Biochemist: The target is a YhcH/YjgK/YiaL family protein from Pseudomonadota.

Its sequence is: MILDTITNAHRYANLHPLFAKVFAYIQSTDLYGLTPGKHAIDGDDLFVIIEHVQGRSRESTQLECHRKYIDIQLVLDGVDEMGWKSLTDCQNPVDEYSPAYDVQLFNAMPTAWIATPANSFCIFFPEDAHTALVGTGSIHKAVFKIAVNPETRI

The starting minibinder is: MSKEERRRLLLRLRADFYFLRMKLIFYGPEDSEEEKRRAAEAFGEKLRPFGVSLEEFREIYEAAGGDRERLNELVTALIDELFRQQ

Folding the sequences together gives this model.
Amino acid sequence: MILDTITNAHRYANLHPLFAKVFAYIQSTDLYGLTPGKHAIDGDDLFVIIEHVQGRSRESTQLECHRKYIDIQLVLDGVDEMGWKSLTDCQNPVDEYSPAYDVQLFNAMPTAWIATPANSFCIFFPEDAHTALVGTGSIHKAVFKIAVNPETRI
Amino acid sequence: MSKEERRRLLLRLRADFYFLRMKLIFYGPEDSEEEKRRAAEAFGEKLRPFGVSLEEFREIYEAAGGDRERLNELVTALIDELFRQQ
């Protein structure tokens, strides 16, 4: 997993063919003006989910992982406390992997909790089980979904 | 139902609510409010084993007033209360 401020995003642009496009989109788009929900950026290879929600307790969370997409979770306003665990250490799957939603959930406890303030982001690869939206206030965030194997590039 | 089985089912219910939230996120502005309501009611029927009627769930859904943030808050609070009743 990666945690950094958006001003350092260039450090990670070479880790995936579409990451430079994500960081350019963040710089060129008024994310605060996007309506909550899904917004396409590059077909099914890249989209963003805008969330504007009340923070929840740690006890309300479940760990999740994704197989088809990488997450870049950017906090726009508030503080999002995110939980992390290596997928190899995850126990107690709720169900089998769901191809329709690209998710598997686990009732395991995070190994780490990371307070992520506005203008900071986390990158969660498929091996990074994670949870989020923990806090006492409102959280505004952009969750970018980047295809592990983009079809339009090869 | 044993304490252990009740907890297992409650954890399943929390996961089912995750999938409802995802479904509602993917519904676009072109989808009808009736389709959104029907998806929510399908989830609400899963509350019956815990003593929550579909009518009680409908009251929660109407209290959210079409606001996904508010629905998330109200249903999270409901599920957390069911965990406390163990």

Structural biologist: Every structure and outcome here is computed, with no experimental confirmation.

Biochemist: Does swapping the binder's phenylalanine 19 to tryptophan and isoleucine 25 to threonine weaken the interaction?

Structural biologist: Yes, the predicted interaction weakens greatly. Both sit in helix 1, where Phe19 rests against target Tyr101, Val103 and Leu105, and Ile25 grazes target Gly37 and Lys38. The candidate has no reliable placement, and neither swap can be blamed alone. The starting design remains the current lead.

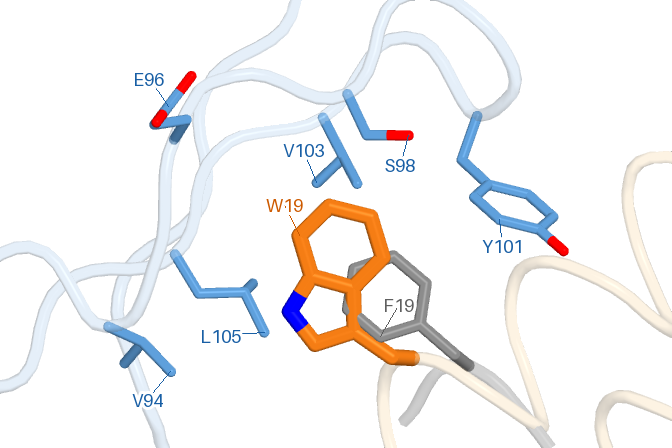
Phenylalanine 19 (gray) to tryptophan (orange), with target residues including Tyr101, Val103 and Leu105 in blue. Throughout, dashed lines are the polar contacts of just the one model drawn; the text follows the consensus of the predictions, so the two can differ.

Biochemist: Does tyrosine 18 to asparagine undermine what the current lead does well?

Structural biologist: Yes, severely, in the prediction. Tyr18, in helix 1, hydrogen-bonds to target Glu64 and lies against target Val103 and Leu105. With asparagine, no convincing complex emerges, perhaps because it is too short to span that polar and hydrophobic patch.

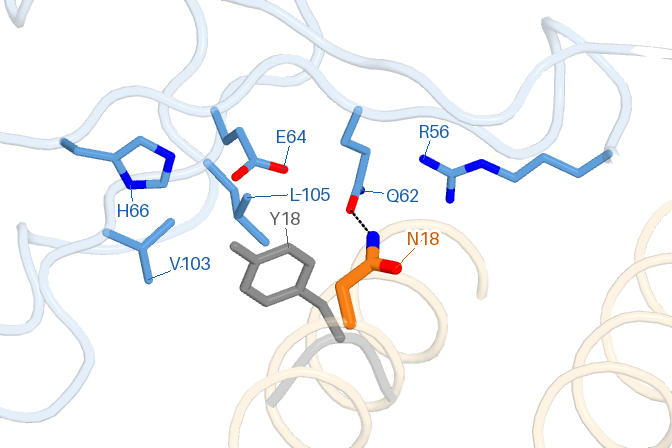
Tyrosine 18 to asparagine, with target Glu64, Val103 and Leu105.

Biochemist: Is alanine 15 to arginine an improvement in binding?

Structural biologist: No, a predicted regression. Ala15, in helix 1, touches target Val94. Arginine adds contacts with target Gln62 and Leu105 and a salt bridge to target Asp95, but the binder's Arg12 loses its own bridge to that aspartate. The arginines may compete for one partner.

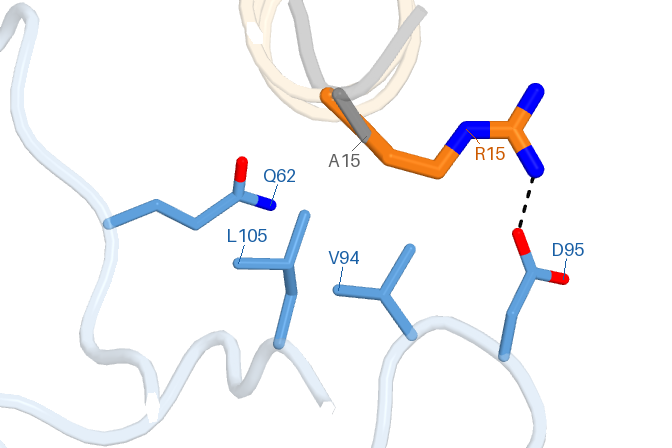
Alanine 15 to arginine, with target Gln62, Val94, Asp95 and Leu105.

Biochemist: Is arginine 12 to asparagine with tyrosine 18 to tryptophan affinity-enhancing, affinity-reducing or neutral?

Structural biologist: Strongly affinity-reducing, as modelled. The pair replaces the helix 1 side chains that bond to target Asp95 and Glu64. The resulting pose is uncertain, and either swap could be responsible.

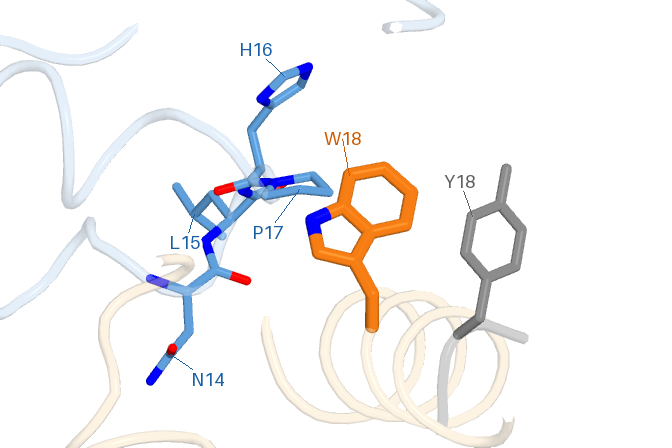
Tyrosine 18 to tryptophan, with the old binder laid onto the new pose beside target Asn14, Leu15, His16 and Pro17.

Biochemist: Do arginine 12 to tyrosine and lysine 23 to tyrosine weaken the interaction?

Structural biologist: Yes, it is predicted to be much weaker. Binder position 12 trades its salt bridge with target Asp95 for packing on target Val94, while position 23 only brushes target Tyr101 either way. The lost charge pair is a plausible cause, though not isolated.

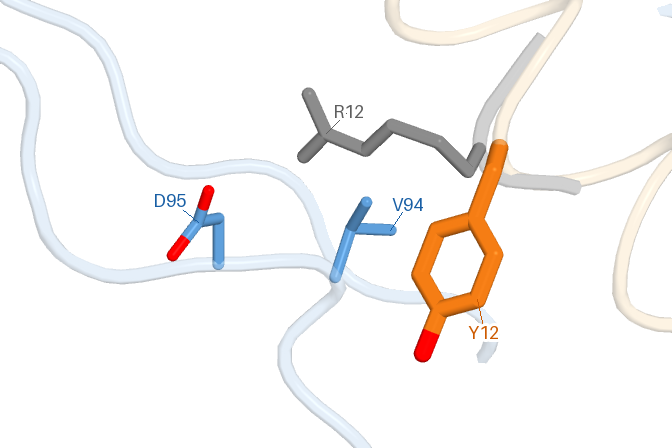
Arginine 12 to tyrosine, with target Val94 and Asp95.

Biochemist: Does alanine 15 to phenylalanine undermine the current lead?

Structural biologist: Yes, predicted binding falls sharply, with no dependable pose. Since arginine also does worse than alanine, I infer that the space beside target Val94 suits a small side chain.

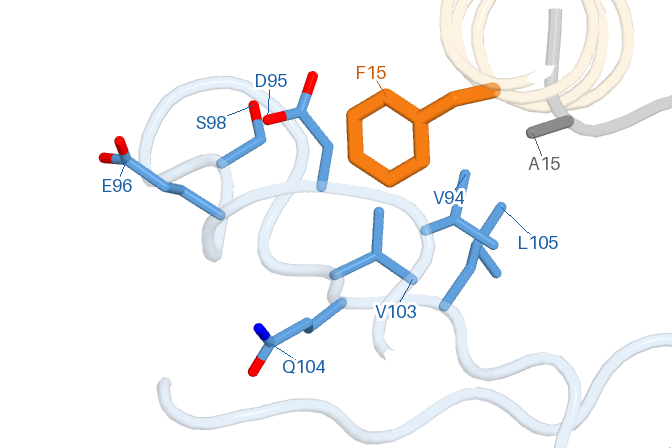
Alanine 15 to phenylalanine, with target Val94, Asp95 and Leu105.

Biochemist: Does glutamate 73 to aspartate improve binding?

Structural biologist: Yes, a large predicted improvement. Glu73, in helix 4, leans on target Gln54. Aspartate keeps that contact, adds target Val53 and hydrogen-bonds to the Gln54 backbone. Being one carbon shorter probably positions its carboxylate better against this strand. This candidate becomes the current lead.

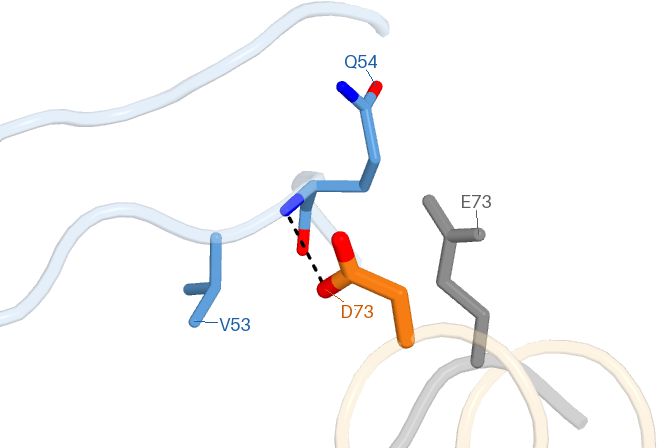
Glutamate 73 to aspartate, with target Val53 and Gln54.

Biochemist: How would you classify arginine 14 to isoleucine?

Structural biologist: Strongly affinity-reducing in the prediction. From helix 1, Arg14 hydrogen-bonds to target Gln62 and Asn107 and to the backbone of target Glu59 and Thr61. Isoleucine's side chain cannot make such bonds, which may matter in this particular lead, but its pose is too uncertain to tell.

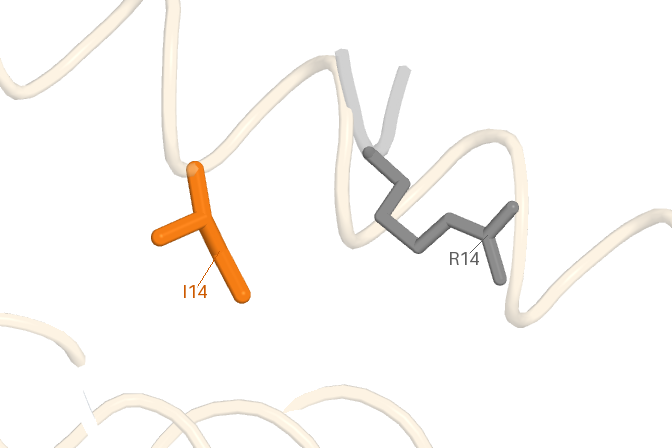
Arginine 14 to isoleucine, with the old binder laid onto the new pose and no target residue near enough to draw.

Biochemist: Do leucine 11 to glutamine and aspartate 31 to methionine weaken the interaction?

Structural biologist: No, the modelled interaction tightens. In helix 1, Gln11 keeps leucine's contact with target Asn107, and its backbone makes a hydrogen bond to target Gln62 that the preceding lead lacks. Binder position 31, in a loop, has no lasting target contact either way. Neither swap earns sole credit, and both join Asp73 in the current lead.

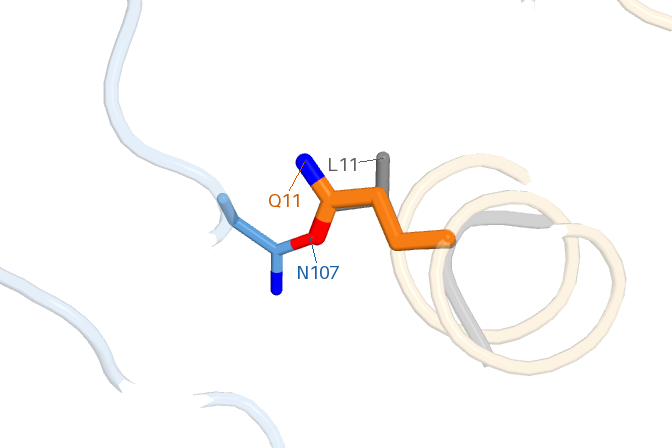
Leucine 11 to glutamine, with target Asn107.

Biochemist: Does phenylalanine 26 to leucine undermine the current lead?

Structural biologist: No, it is predicted to keep pace. Phe26, in helix 1, sits against target Lys38, Phe47 and Ile49, which leucine only skims. New contacts may compensate: binder Lys23 meets target Tyr101, and binder Tyr27 hydrogen-bonds to the backbone of target Ala100. A tie leaves the lead unchanged.

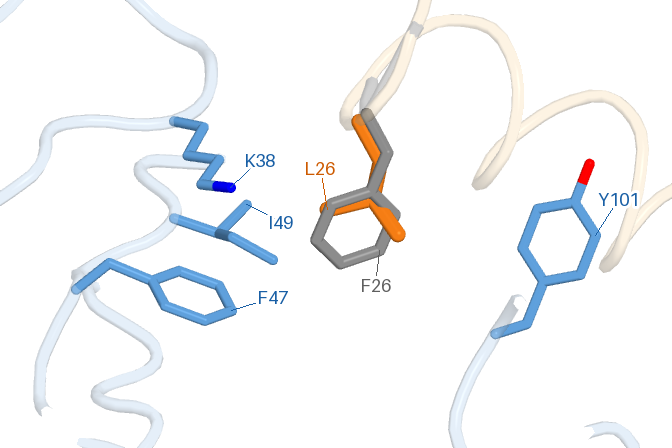
Phenylalanine 26 to leucine, with target Lys38, Phe47, Ile49 and Tyr101.

Biochemist: Is phenylalanine 83 to leucine an improvement?

Structural biologist: No, computed binding is neither better nor worse. Either helix 4 residue covers target Glu59 and Ser60, so the ring seems dispensable. Binder Arg14 loses some contacts at no evident cost. The lead keeps phenylalanine.

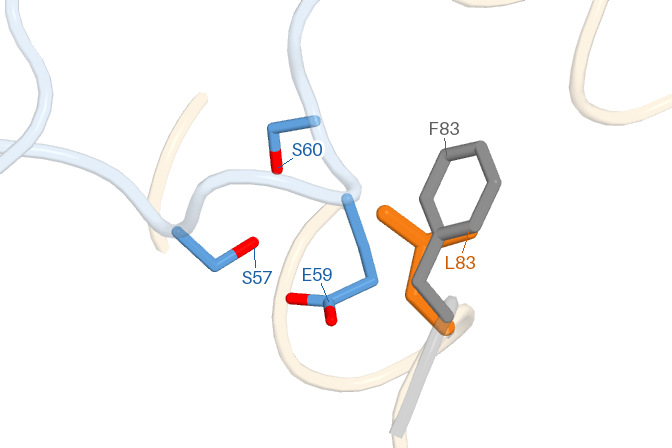
Phenylalanine 83 to leucine, with target Ser57, Glu59 and Ser60.

Biochemist: How do you classify phenylalanine 19 to tryptophan with glutamate 69 to arginine?

Structural biologist: Neutral in the prediction, so neither is kept. Trp19 retains phenylalanine's packing and adds a hydrogen bond to target Asp95. In helix 4, Arg69 gains a hydrogen bond to target His52 but loses target Pro36 and Val53, while binder Ala15 loses its backbone bond to target Gln62. Tryptophan can evidently fit, so the earlier setback may reflect Thr25 or the different lead.

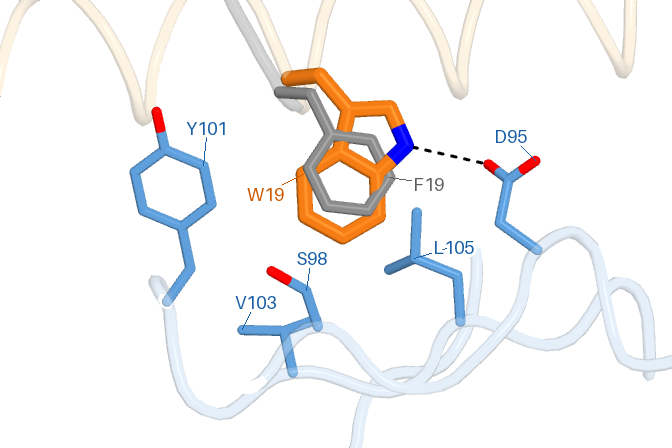
Phenylalanine 19 to tryptophan, with target Asp95, Tyr101, Val103 and Leu105.

Biochemist: Does tyrosine 18 to arginine weaken the interaction?

Structural biologist: No, the predicted interaction is essentially unaffected. Arginine replaces the hydrogen bond to target Glu64 with a salt bridge and still touches target Leu105, while binder Met22 picks up target Val103. Unlike asparagine, it apparently has the reach to stand in for tyrosine, which stays in the lead.

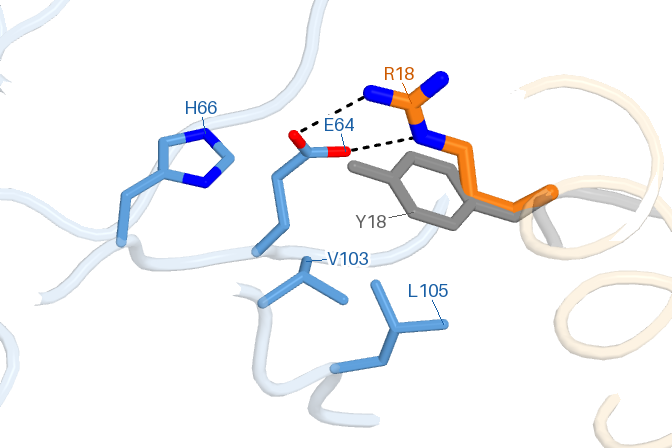
Tyrosine 18 to arginine, with target Glu64, Val103 and Leu105.

Biochemist: Do glutamine 11 to serine and phenylalanine 19 to methionine undermine the current lead?

Structural biologist: No, the candidate is expected to hold level. Ser11 adds hydrogen bonds to target Gln62 and Asn107, whereas Met19 keeps target Tyr101 but lets go of Val103 and Leu105. A gain may offset a loss. Neither is carried forward.

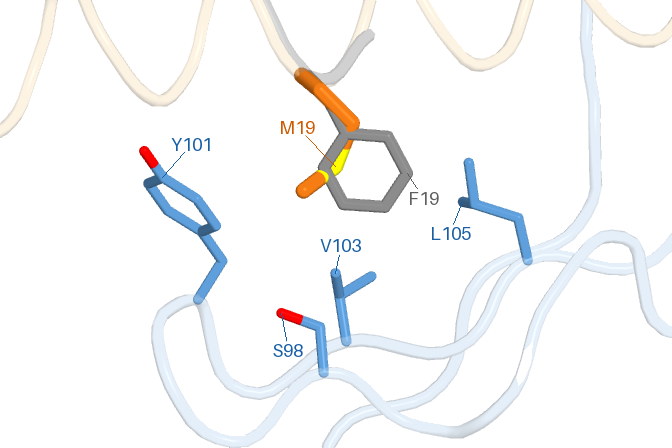
Phenylalanine 19 to methionine, with target Tyr101, Val103 and Leu105.

Biochemist: Is arginine 14 to isoleucine an improvement on this lead?

Structural biologist: No, predicted binding is about equal, and arginine stays. Isoleucine gives up the hydrogen bonds but still nestles against target Thr61 and Gln62. The swap that is so costly before Gln11 and Met31 arrive is tolerated with them, though the contacts don't explain why.

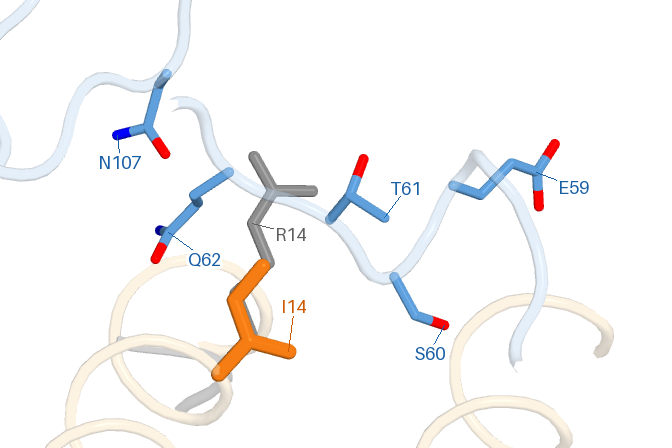
Arginine 14 to isoleucine, with target Glu59, Thr61, Gln62 and Asn107.

Biochemist: Where do you place isoleucine 25 to methionine with asparagine 72 to valine?

Structural biologist: Neutral for computed affinity. Met25 keeps isoleucine's contact with target Ile49 and also reaches Gly37. Position 72, in helix 4, hardly meets target Val53 in either form. The lead stands.

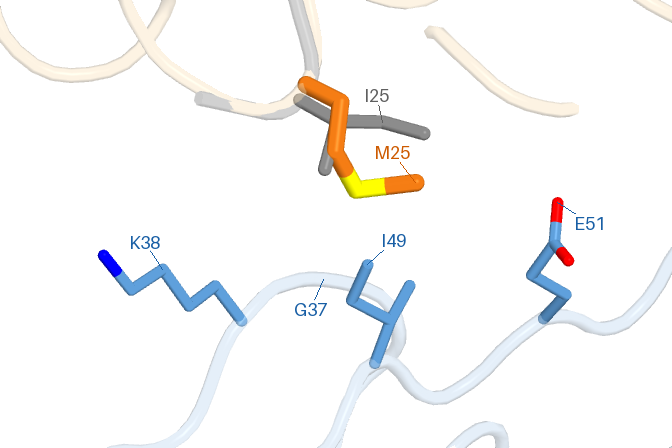
Isoleucine 25 to methionine, with target Gly37 and Ile49.

Biochemist: Do phenylalanine 26 to arginine and aspartate 80 to histidine weaken the interaction?

Structural biologist: Yes, they are predicted to weaken it. Arg26 leaves the patch around target Phe47 and Ile49 for Tyr101, and its positive charge comes close to target Lys145. In helix 4, His80 loses aspartate's hydrogen bonds to target Ser57 and Ser60. Either change could hurt, and neither is kept.

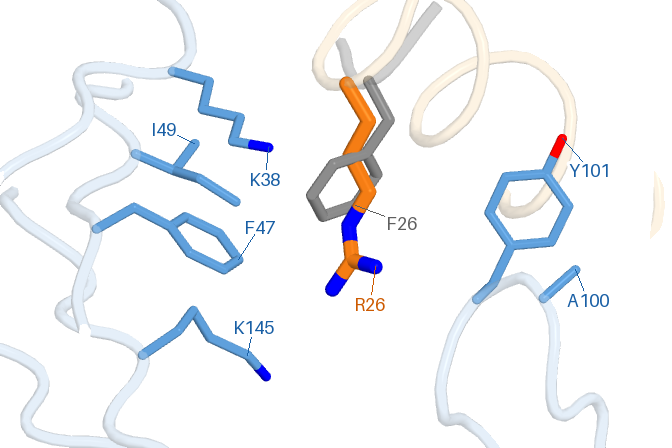
Phenylalanine 26 to arginine, with target Phe47, Ile49, Tyr101 and Lys145.

Biochemist: Does aspartate 73 to threonine undermine the current lead?

Structural biologist: Yes, modelled binding declines. Threonine still touches target Gln54 but loses the bond to its backbone and the contact with target Val53. With glutamate also inferior, the site seems to want a carboxylate on a short stem.

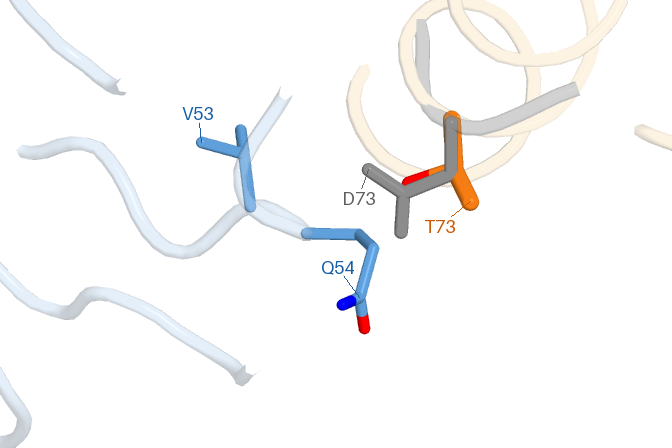
Aspartate 73 to threonine, with target Val53 and Gln54.

Biochemist: Which candidate comes out best overall?

Structural biologist: The one combining glutamate 73 to aspartate, leucine 11 to glutamine and aspartate 31 to methionine. Its interface is confidently modelled, and its predicted binding is far better than the starting design's.

Its sequence is: MSKEERRRLLQRLRADFYFLRMKLIFYGPEMSEEEKRRAAEAFGEKLRPFGVSLEEFREIYEAAGGDRERLNDLVTALIDELFRQQ

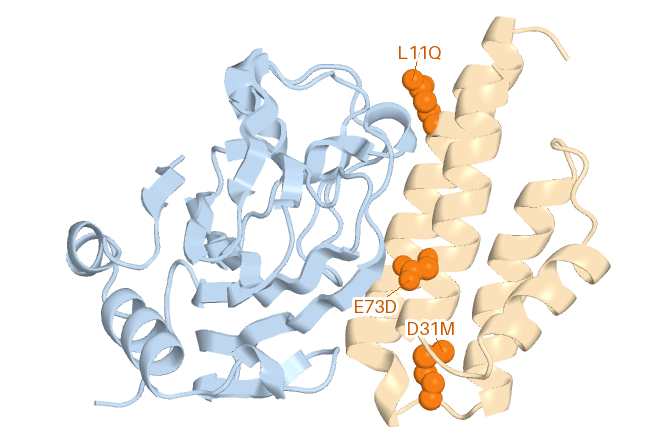
The whole final complex, with the target pale blue, the binder pale orange and side chains that differ from the start as orange spheres.

Biochemist: So what does this target want from a binder?

Structural biologist: The predictions favor an interface carried by helices 1 and 4. On helix 4, the clearest preference is aspartate at 73, bonding to the backbone of target Gln54. Asp80 bonds to the target's serines, and either phenylalanine or leucine serves at 83.

On helix 1, they favor a small residue at 15 and a long, polar-tipped one at 18, tyrosine or arginine, to reach target Glu64. Paired swaps suggest, less firmly, a polar residue at 11, arginine at 12 facing target Asp95, and hydrophobic side chains at 19 and 25. Position 26 accepts phenylalanine or leucine. Arginine is safer at 14, where tolerance of isoleucine depends on the rest of the binder.

They argue against bulk at 15, asparagine at 18, glutamate or threonine at 73, and arginine at 26 combined with histidine at 80.